Designing a nanobody against a bacterial helix-turn-helix regulator

The target is a bacterial helix-turn-helix transcriptional regulator, or possibly one domain of it. The site combines a helical surface, mainly near the N-terminus, with a loop near the C-terminus.

Target sequence: MNDPQIEQKLIQVGQRLKALRKAKGYTNYEQFAYEHNIGRAQYGRYEKGSDLRLSSLFKVLQAMDISPEEFFREGFEEIGKNDK

The binder is a nanobody of 122 residues, numbered sequentially along the chain.

Starting sequence: QVQLQESGGGSVQPGGSLTLSCAASGYIDKDYYMGWFRQAPGKENEGVAAIIPIKGYTTYADSVKGRFTISRDNAKDTVYLRMNSLKPEDTAIYYCASFLPLSWKRLVDVYWGQGTQVTVSS

The predicted pose of the binder on its target:
């Protein structure tokens, strides 16, 4: 099932994960995943907007040392939505 | 090294139109956002429009919705900002950027262009 609005949110999650990883100094996503005992190929797909379980997301957020509240605070507004 | 080159700025009367272009040279990771930011005299830098790389989804600041359109030409690695119904408050230096956002005000790994002036006055 691929609702375009849901797909966009999954892409935004992946981009936020990539931004957080780089902000923590990891230029290589495989090294980040390896150091935190996360499947490397699977994590790479998360950054590309693949769907993931909440438990997998929370494990990644734990590795990023960020709360779920902080992770979702902004960046998920639908800026391009039609107001007319 | 990545370089972004803006073009298309200029002076127009209120209600006029301009199209800005941003051509990329060097390697840009296709997972990065590309977008436009602007800074008017005495004001903070603000986001204007961005395009989400994987599906080409676009996002706009409330102040420009319905008037500005961002698009990307993948064949030329060029991003465009078509600006219609220009107002004096759109006067600013417009910067192209390639970036990863933690938020729209907190960018990571950002590459900036040099900026192009847009002036809207009678």

Every structure and every effect on binding here is computed, with no experiment behind it. Each mutant is made from the current lead, the best design so far, and compared with it.

1. Binder I52, in CDR2, rests against target Q8. We need a binder at least as good as the current lead: does I52V clear that bar? Yes, it is predicted to match it, but the starting design stays. Valine only grazes target Q15, while binder T59 and the Y60 backbone gain hydrogen bonds to target E78, perhaps offsetting the lost packing.

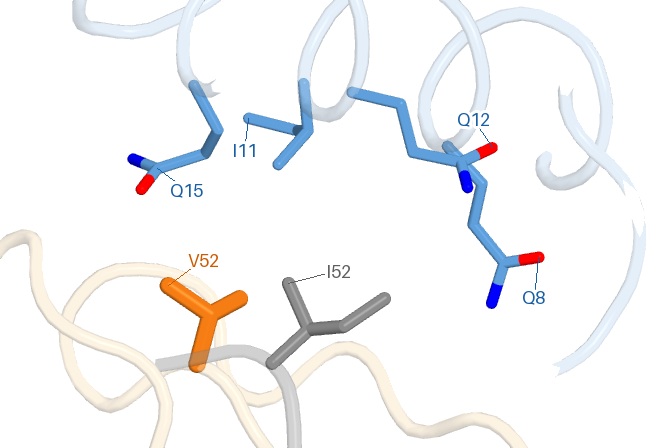
I52V beside target Q8, I11, Q12 and Q15, with the old side chain gray, the new one orange and target residues blue. Throughout, dashed lines are the polar contacts of just the one model drawn; the text counts only contacts that most of the models share.

2. Binder V108, in CDR3, brushes target A19, K22 and A23. True or false: V108R would boost affinity. False; predicted affinity drops sharply, and no reliable binding arrangement emerges. A long, positive side chain probably fits badly so near target K22.

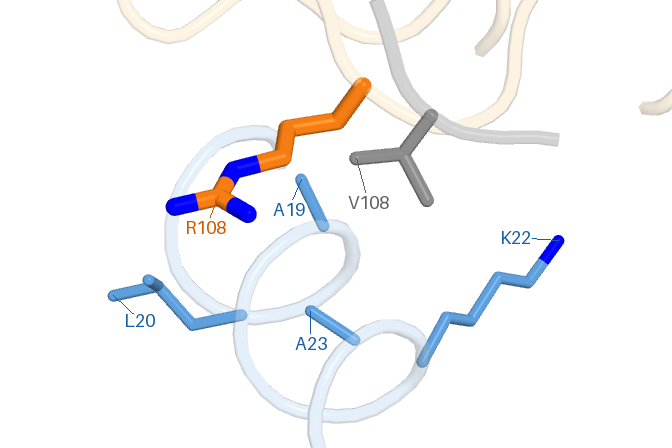
V108R with target A19, L20, K22 and A23.

3. Binder D31, in CDR1, forms salt bridges with target K18 and K48, lies against K48 and hydrogen-bonds to Q15 through its backbone. Does D31N compromise binding? Yes, severely in the prediction, which cannot place the binder with confidence. Asparagine is nearly the same size but neutral, so the negative charge seems to be what counts.

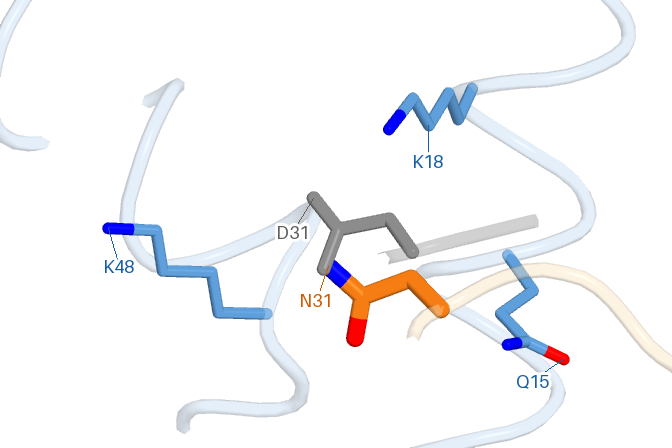
D31N with target Q15, K18 and K48.

4. Binder L100, in CDR3, lies across target K18, A19 and K22. Does L100E at least equal the current lead? No, it is predicted to fall far short, with no dependable model of the complex. Nearby lysines might seem to invite an acid, but this position likely needs nonpolar contact with the alanine and the lysines' hydrocarbon stems.

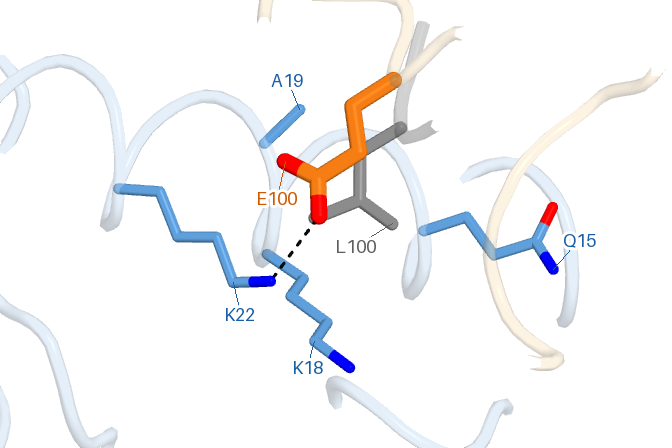
L100E with target Q15, K18, A19 and K22.

5. Binder D29, in CDR1, makes a salt bridge with target K18. True or false: D29Y would strengthen binding. False; predicted affinity goes down, and the binder's placement becomes uncertain. Tyrosine cannot form that ion pair, which may explain the loss.

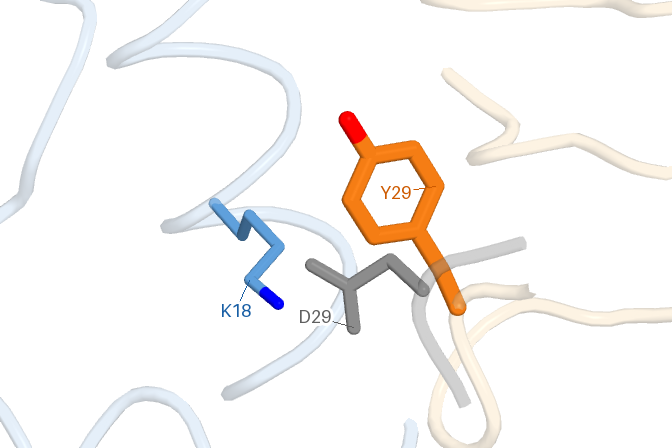
D29Y with target K18.

6. Binder I54, in CDR2, leans on target I11 and K48. Does I54S weaken binding? No, it is a predicted improvement and becomes the current lead. Serine makes no lasting contact, and binder Y57 leaves target I11. However, binder K55, Y57 and T59 gain hydrogen bonds to the target's K48 backbone, Q12 and E78, respectively. A smaller residue may let the loop settle differently.

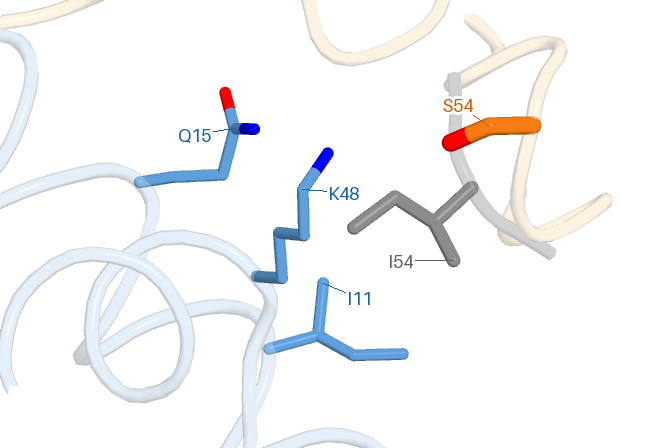
I54S with target I11, Q15 and K48.

7. Binder P101, in CDR3, only skims target Q15 and A19. Does P101V measure up to the current lead? Yes, it is predicted to surpass it, and we keep it. The V101 backbone hydrogen-bonds to target Q15 and binder S103 bonds to target E74, though binder A61 and L102 lose contacts with target I79 and A23, respectively. Proline lacks a backbone NH, so valine may help by supplying one with little added bulk.

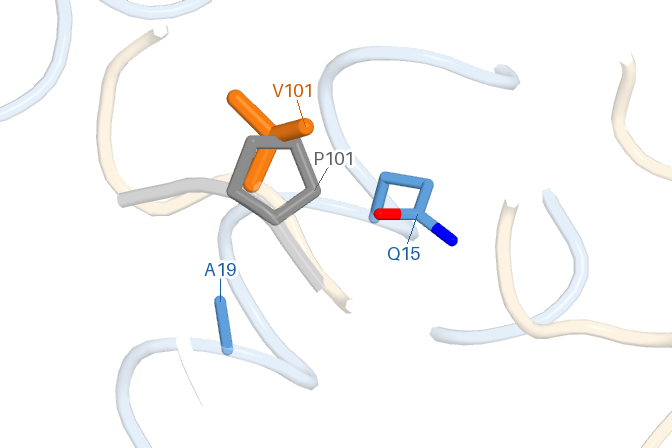
P101V with target Q15 and A19.

8. Binder Y32, in CDR1, sits against target K18 and hydrogen-bonds to K22. True or false: Y32R would raise affinity. False; computed affinity falls. Arginine puts positive charge close to target K22, and binder V101 loses its bond to target Q15. Repulsion is the likely cause.

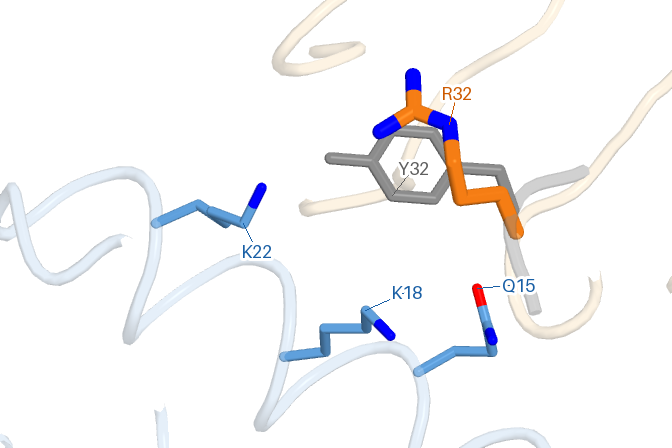
Y32R with target Q15, K18 and K22.

9. Binder A50, in CDR2, makes glancing contact with target I79. Does A50L harm binding? Yes, the predicted damage is large, and no convincing complex forms. There is probably too little room for leucine, as a light contact need not mean an empty pocket.

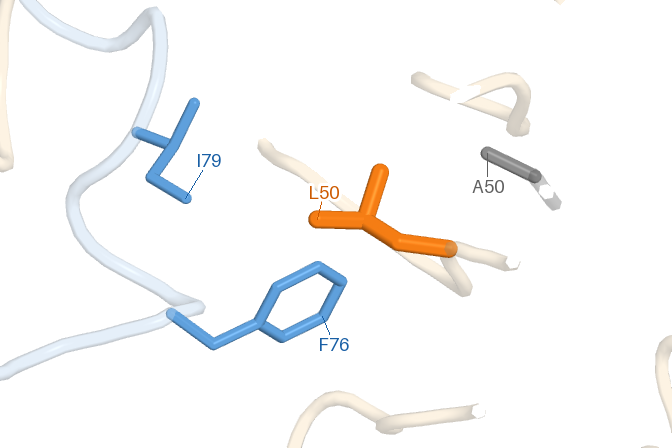
A50L with target F76 and I79.

10. Binder L100 still covers target K18, A19 and K22. Is L100I at least as good as the current lead? Yes, it is predicted to be better, and it takes over. Isoleucine keeps those contacts and adds target Q15. Binder D31 and Y57 gain packing on target K48 and E7, respectively, although the Y57 and T59 hydrogen bonds go, I52 leaves target Q15, and framework D62 nears the like-charged target E78. Unlike glutamate, isoleucine preserves the nonpolar surface, and its branching may fit better than leucine's.

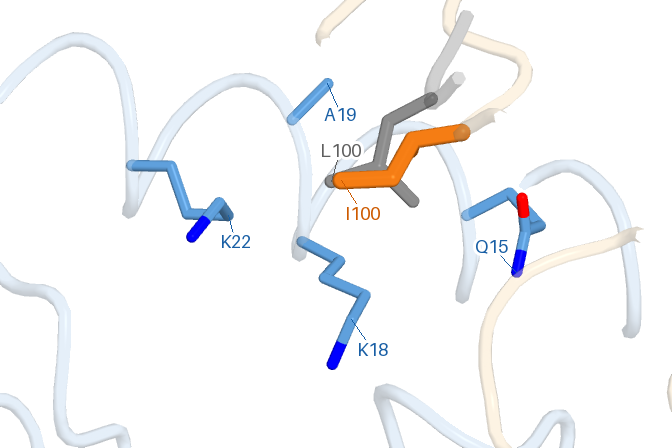
L100I with target Q15, K18, A19 and K22.

11. Binder Y57, in CDR2, now rests on target E7 and I11. True or false: Y57F would boost affinity. False; predicted affinity stays about level, so tyrosine remains. Phenylalanine holds both contacts and adds target Q8, suggesting that the hydroxyl contributes little.

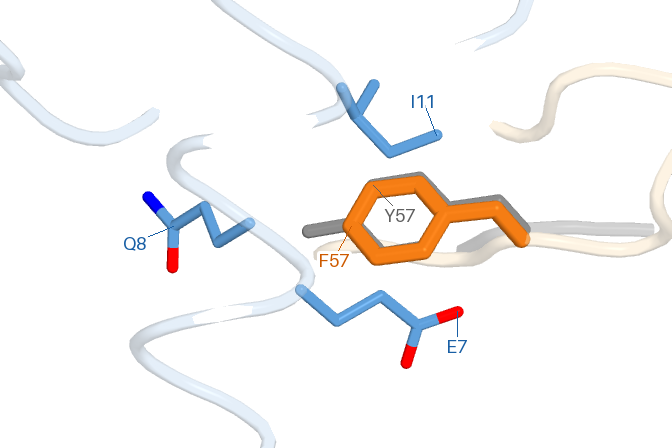
Y57F with target E7, Q8 and I11.

12. Binder Y33, in CDR1, presses against target Q15. Does Y33V compromise binding? Yes, predicted binding is far weaker. Valine scarcely reaches Q15, and new packing of binder I52 on target I11 does not compensate. The large ring probably fills space that valine leaves empty.

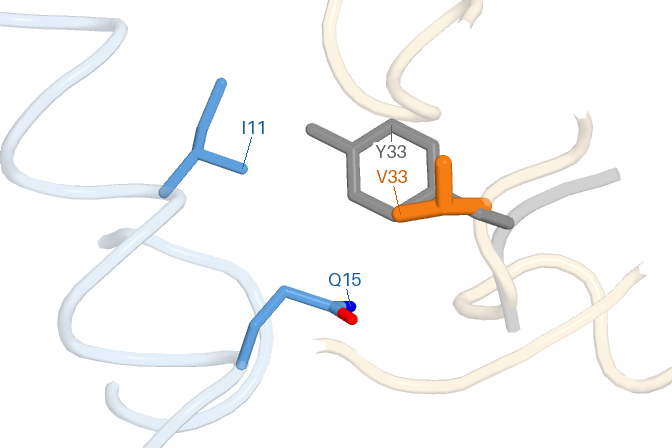
Y33V with target I11 and Q15.

13. Binder L102, in CDR3, touches target A19 and hydrogen-bonds to R16 through its backbone. Does L102Q hold its own against the current lead? Yes, it is predicted to match it, and leucine stays. Glutamine keeps both contacts and shows a backbone bond to target Q12 too. The main chain seems to do much of the work here.

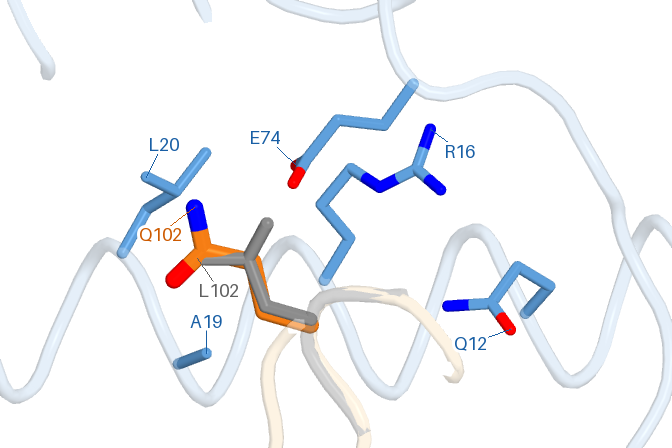
L102Q with target Q12, R16, A19, L20 and E74.

14. Binder Y32 lies against target K18, and binder K105, in CDR3, against target N82. True or false: Y32E+K105G would increase affinity. True, predicted affinity goes up, and both mutations are carried forward. E32 keeps the packing and adds a salt bridge to K18, while G105 has no persistent contact. An acid plausibly suits the lysines where arginine fared poorly, but neither mutation is tested alone, so we cannot assign the credit.

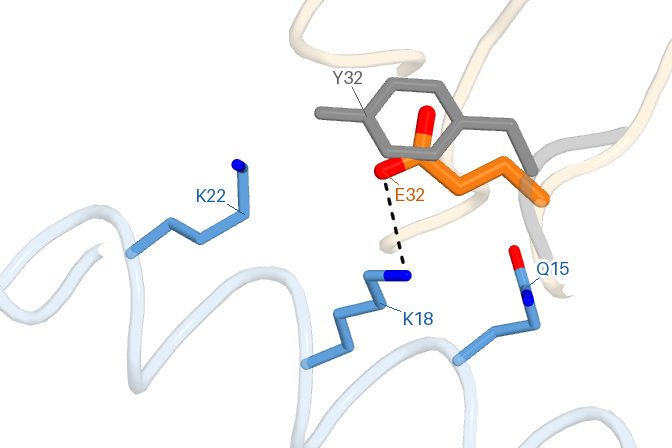
Y32E with target Q15, K18 and K22.

15. Binder D29 still pairs with target K18. Does D29E impair binding? Yes, predicted binding weakens. Glutamate has the same charge, yet it loses the salt bridge and only grazes K18. Length appears to matter as well as charge.

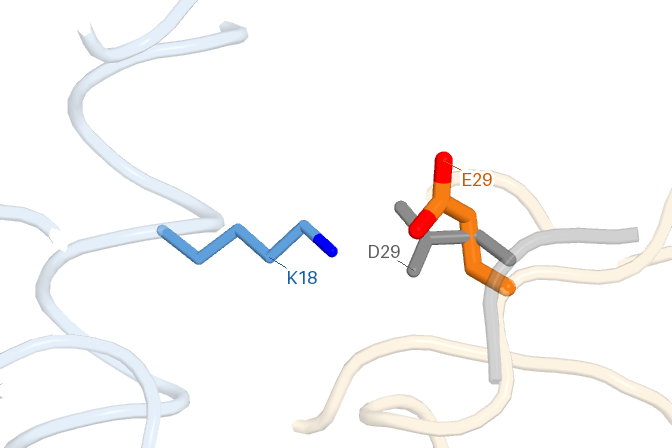
D29E with target K18.

16. Binder Y57 continues to cover target E7 and I11. Does Y57L reach the standard of the current lead? No, it is predicted to fall short. Leucine keeps I11 but trades E7 for Q8, and binder R106 gains packing on target E74. Since phenylalanine was tolerated, a flat aromatic ring seems to be the useful feature.

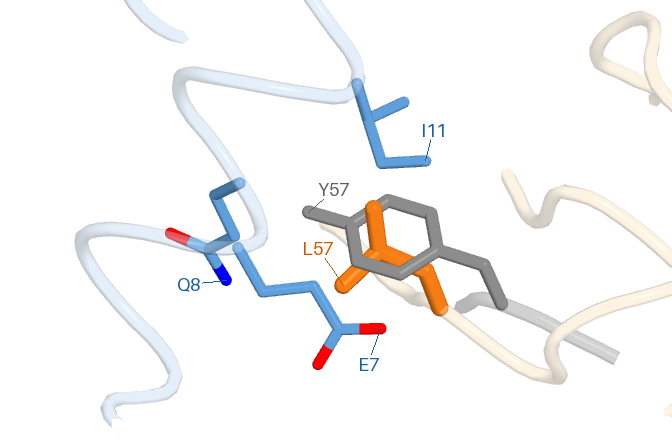
Y57L with target E7, Q8 and I11.

17. Binder W104, in CDR3, nestles against target E78 and I79. True or false: W104F would tighten binding. False; modelled affinity declines. Phenylalanine touches the same residues, and binder D62 is no longer close to target E78, but binder V101 loses a backbone bond to target Q12. The larger ring may help position CDR3, though the contacts do not settle this.

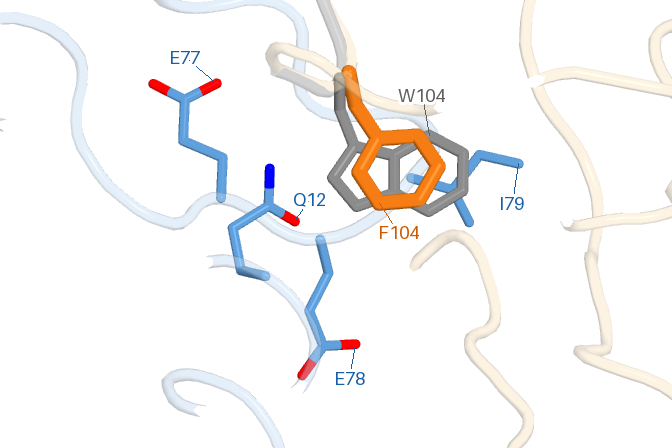
W104F with target Q12, E77, E78 and I79.

18. Binder D29 bridges to target K18, which binder E32 now engages too. In this setting, does D29Y compromise binding? Yes, heavily by the prediction, which again finds no trustworthy placement. The second acid apparently cannot stand in for the aspartate.

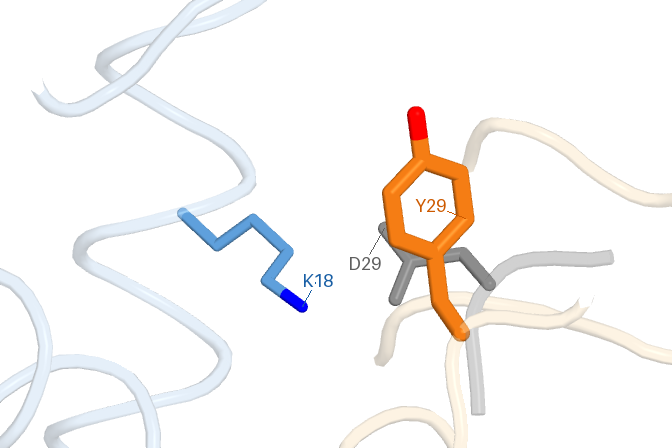
D29Y with target K18.

19. Binder V101 hydrogen-bonds through its backbone to target Q12 and Q15. Does V101F do at least as well as the current lead? No, it is predicted to fall far short. Phenylalanine packs against both glutamines, keeps the Q15 bond and adds one to the target R16 backbone, but binder residues 101 and 102 both lose backbone bonds to target Q12. The ring's bulk may displace the loop, despite the added contacts.

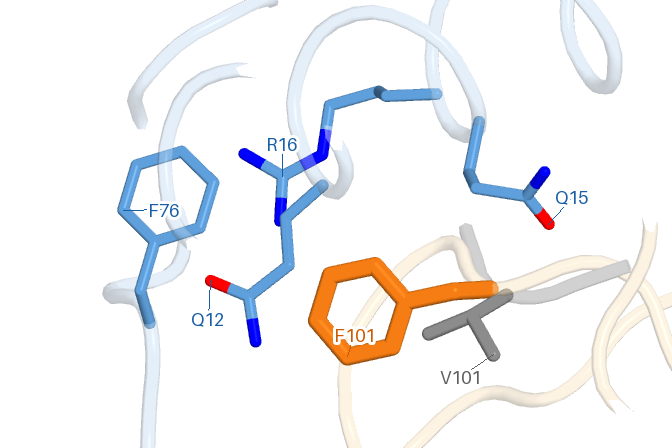
V101F with target Q12, Q15, R16 and F76.

The best design overall is the mutant from step 14, carrying Y32E+I54S+L100I+P101V+K105G. It is predicted to bind far better than the start, with a confidently modelled interface.

Final sequence: QVQLQESGGGSVQPGGSLTLSCAASGYIDKDEYMGWFRQAPGKENEGVAAIIPSKGYTTYADSVKGRFTISRDNAKDTVYLRMNSLKPEDTAIYYCASFIVLSWGRLVDVYWGQGTQVTVSS

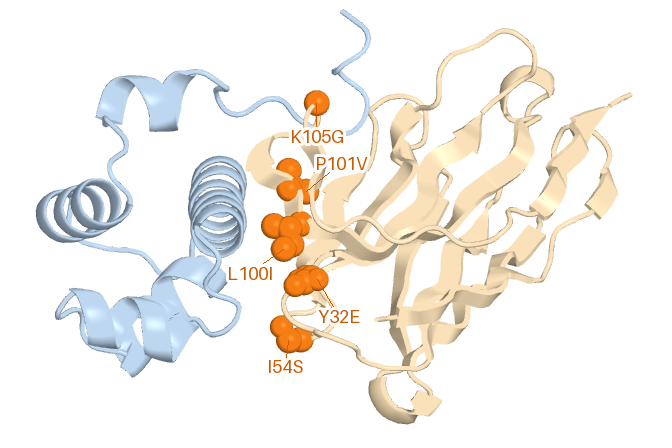
The whole final complex, with the target pale blue, the binder pale orange and side chains that differ from the start as orange spheres.

What, then, does this target want? Facing its K18, K22 and K48, the predictions favor acids: aspartate at binder positions 29 and 31, with E32 and D109 also forming salt bridges in the final model. Across target Q15 to K22, they favor nonpolar isoleucine at binder 100, beside a compact valine at 101, with the backbone of 101 and 102 bonding to target Q12, Q15 and R16.

They also favor aromatic rings on the binder: Y33 against target Q15, tyrosine or phenylalanine at 57 against target E7 and I11, and W104 against target E78 and I79. Small serine does well at binder 54, while 52 and 102 tolerate the substitutions tried. Binder S103 and R106 engage target E74, and framework D62 and K65 pair with target K81 and E78, respectively, though none of these is tested by mutation.

On the binder, the predictions argue against arginine at 32 or 108, an acid at 100, bulk at 50 or 101, shrinking the rings at 33, 57 or 104, and even subtle changes to the aspartates at 29 and 31.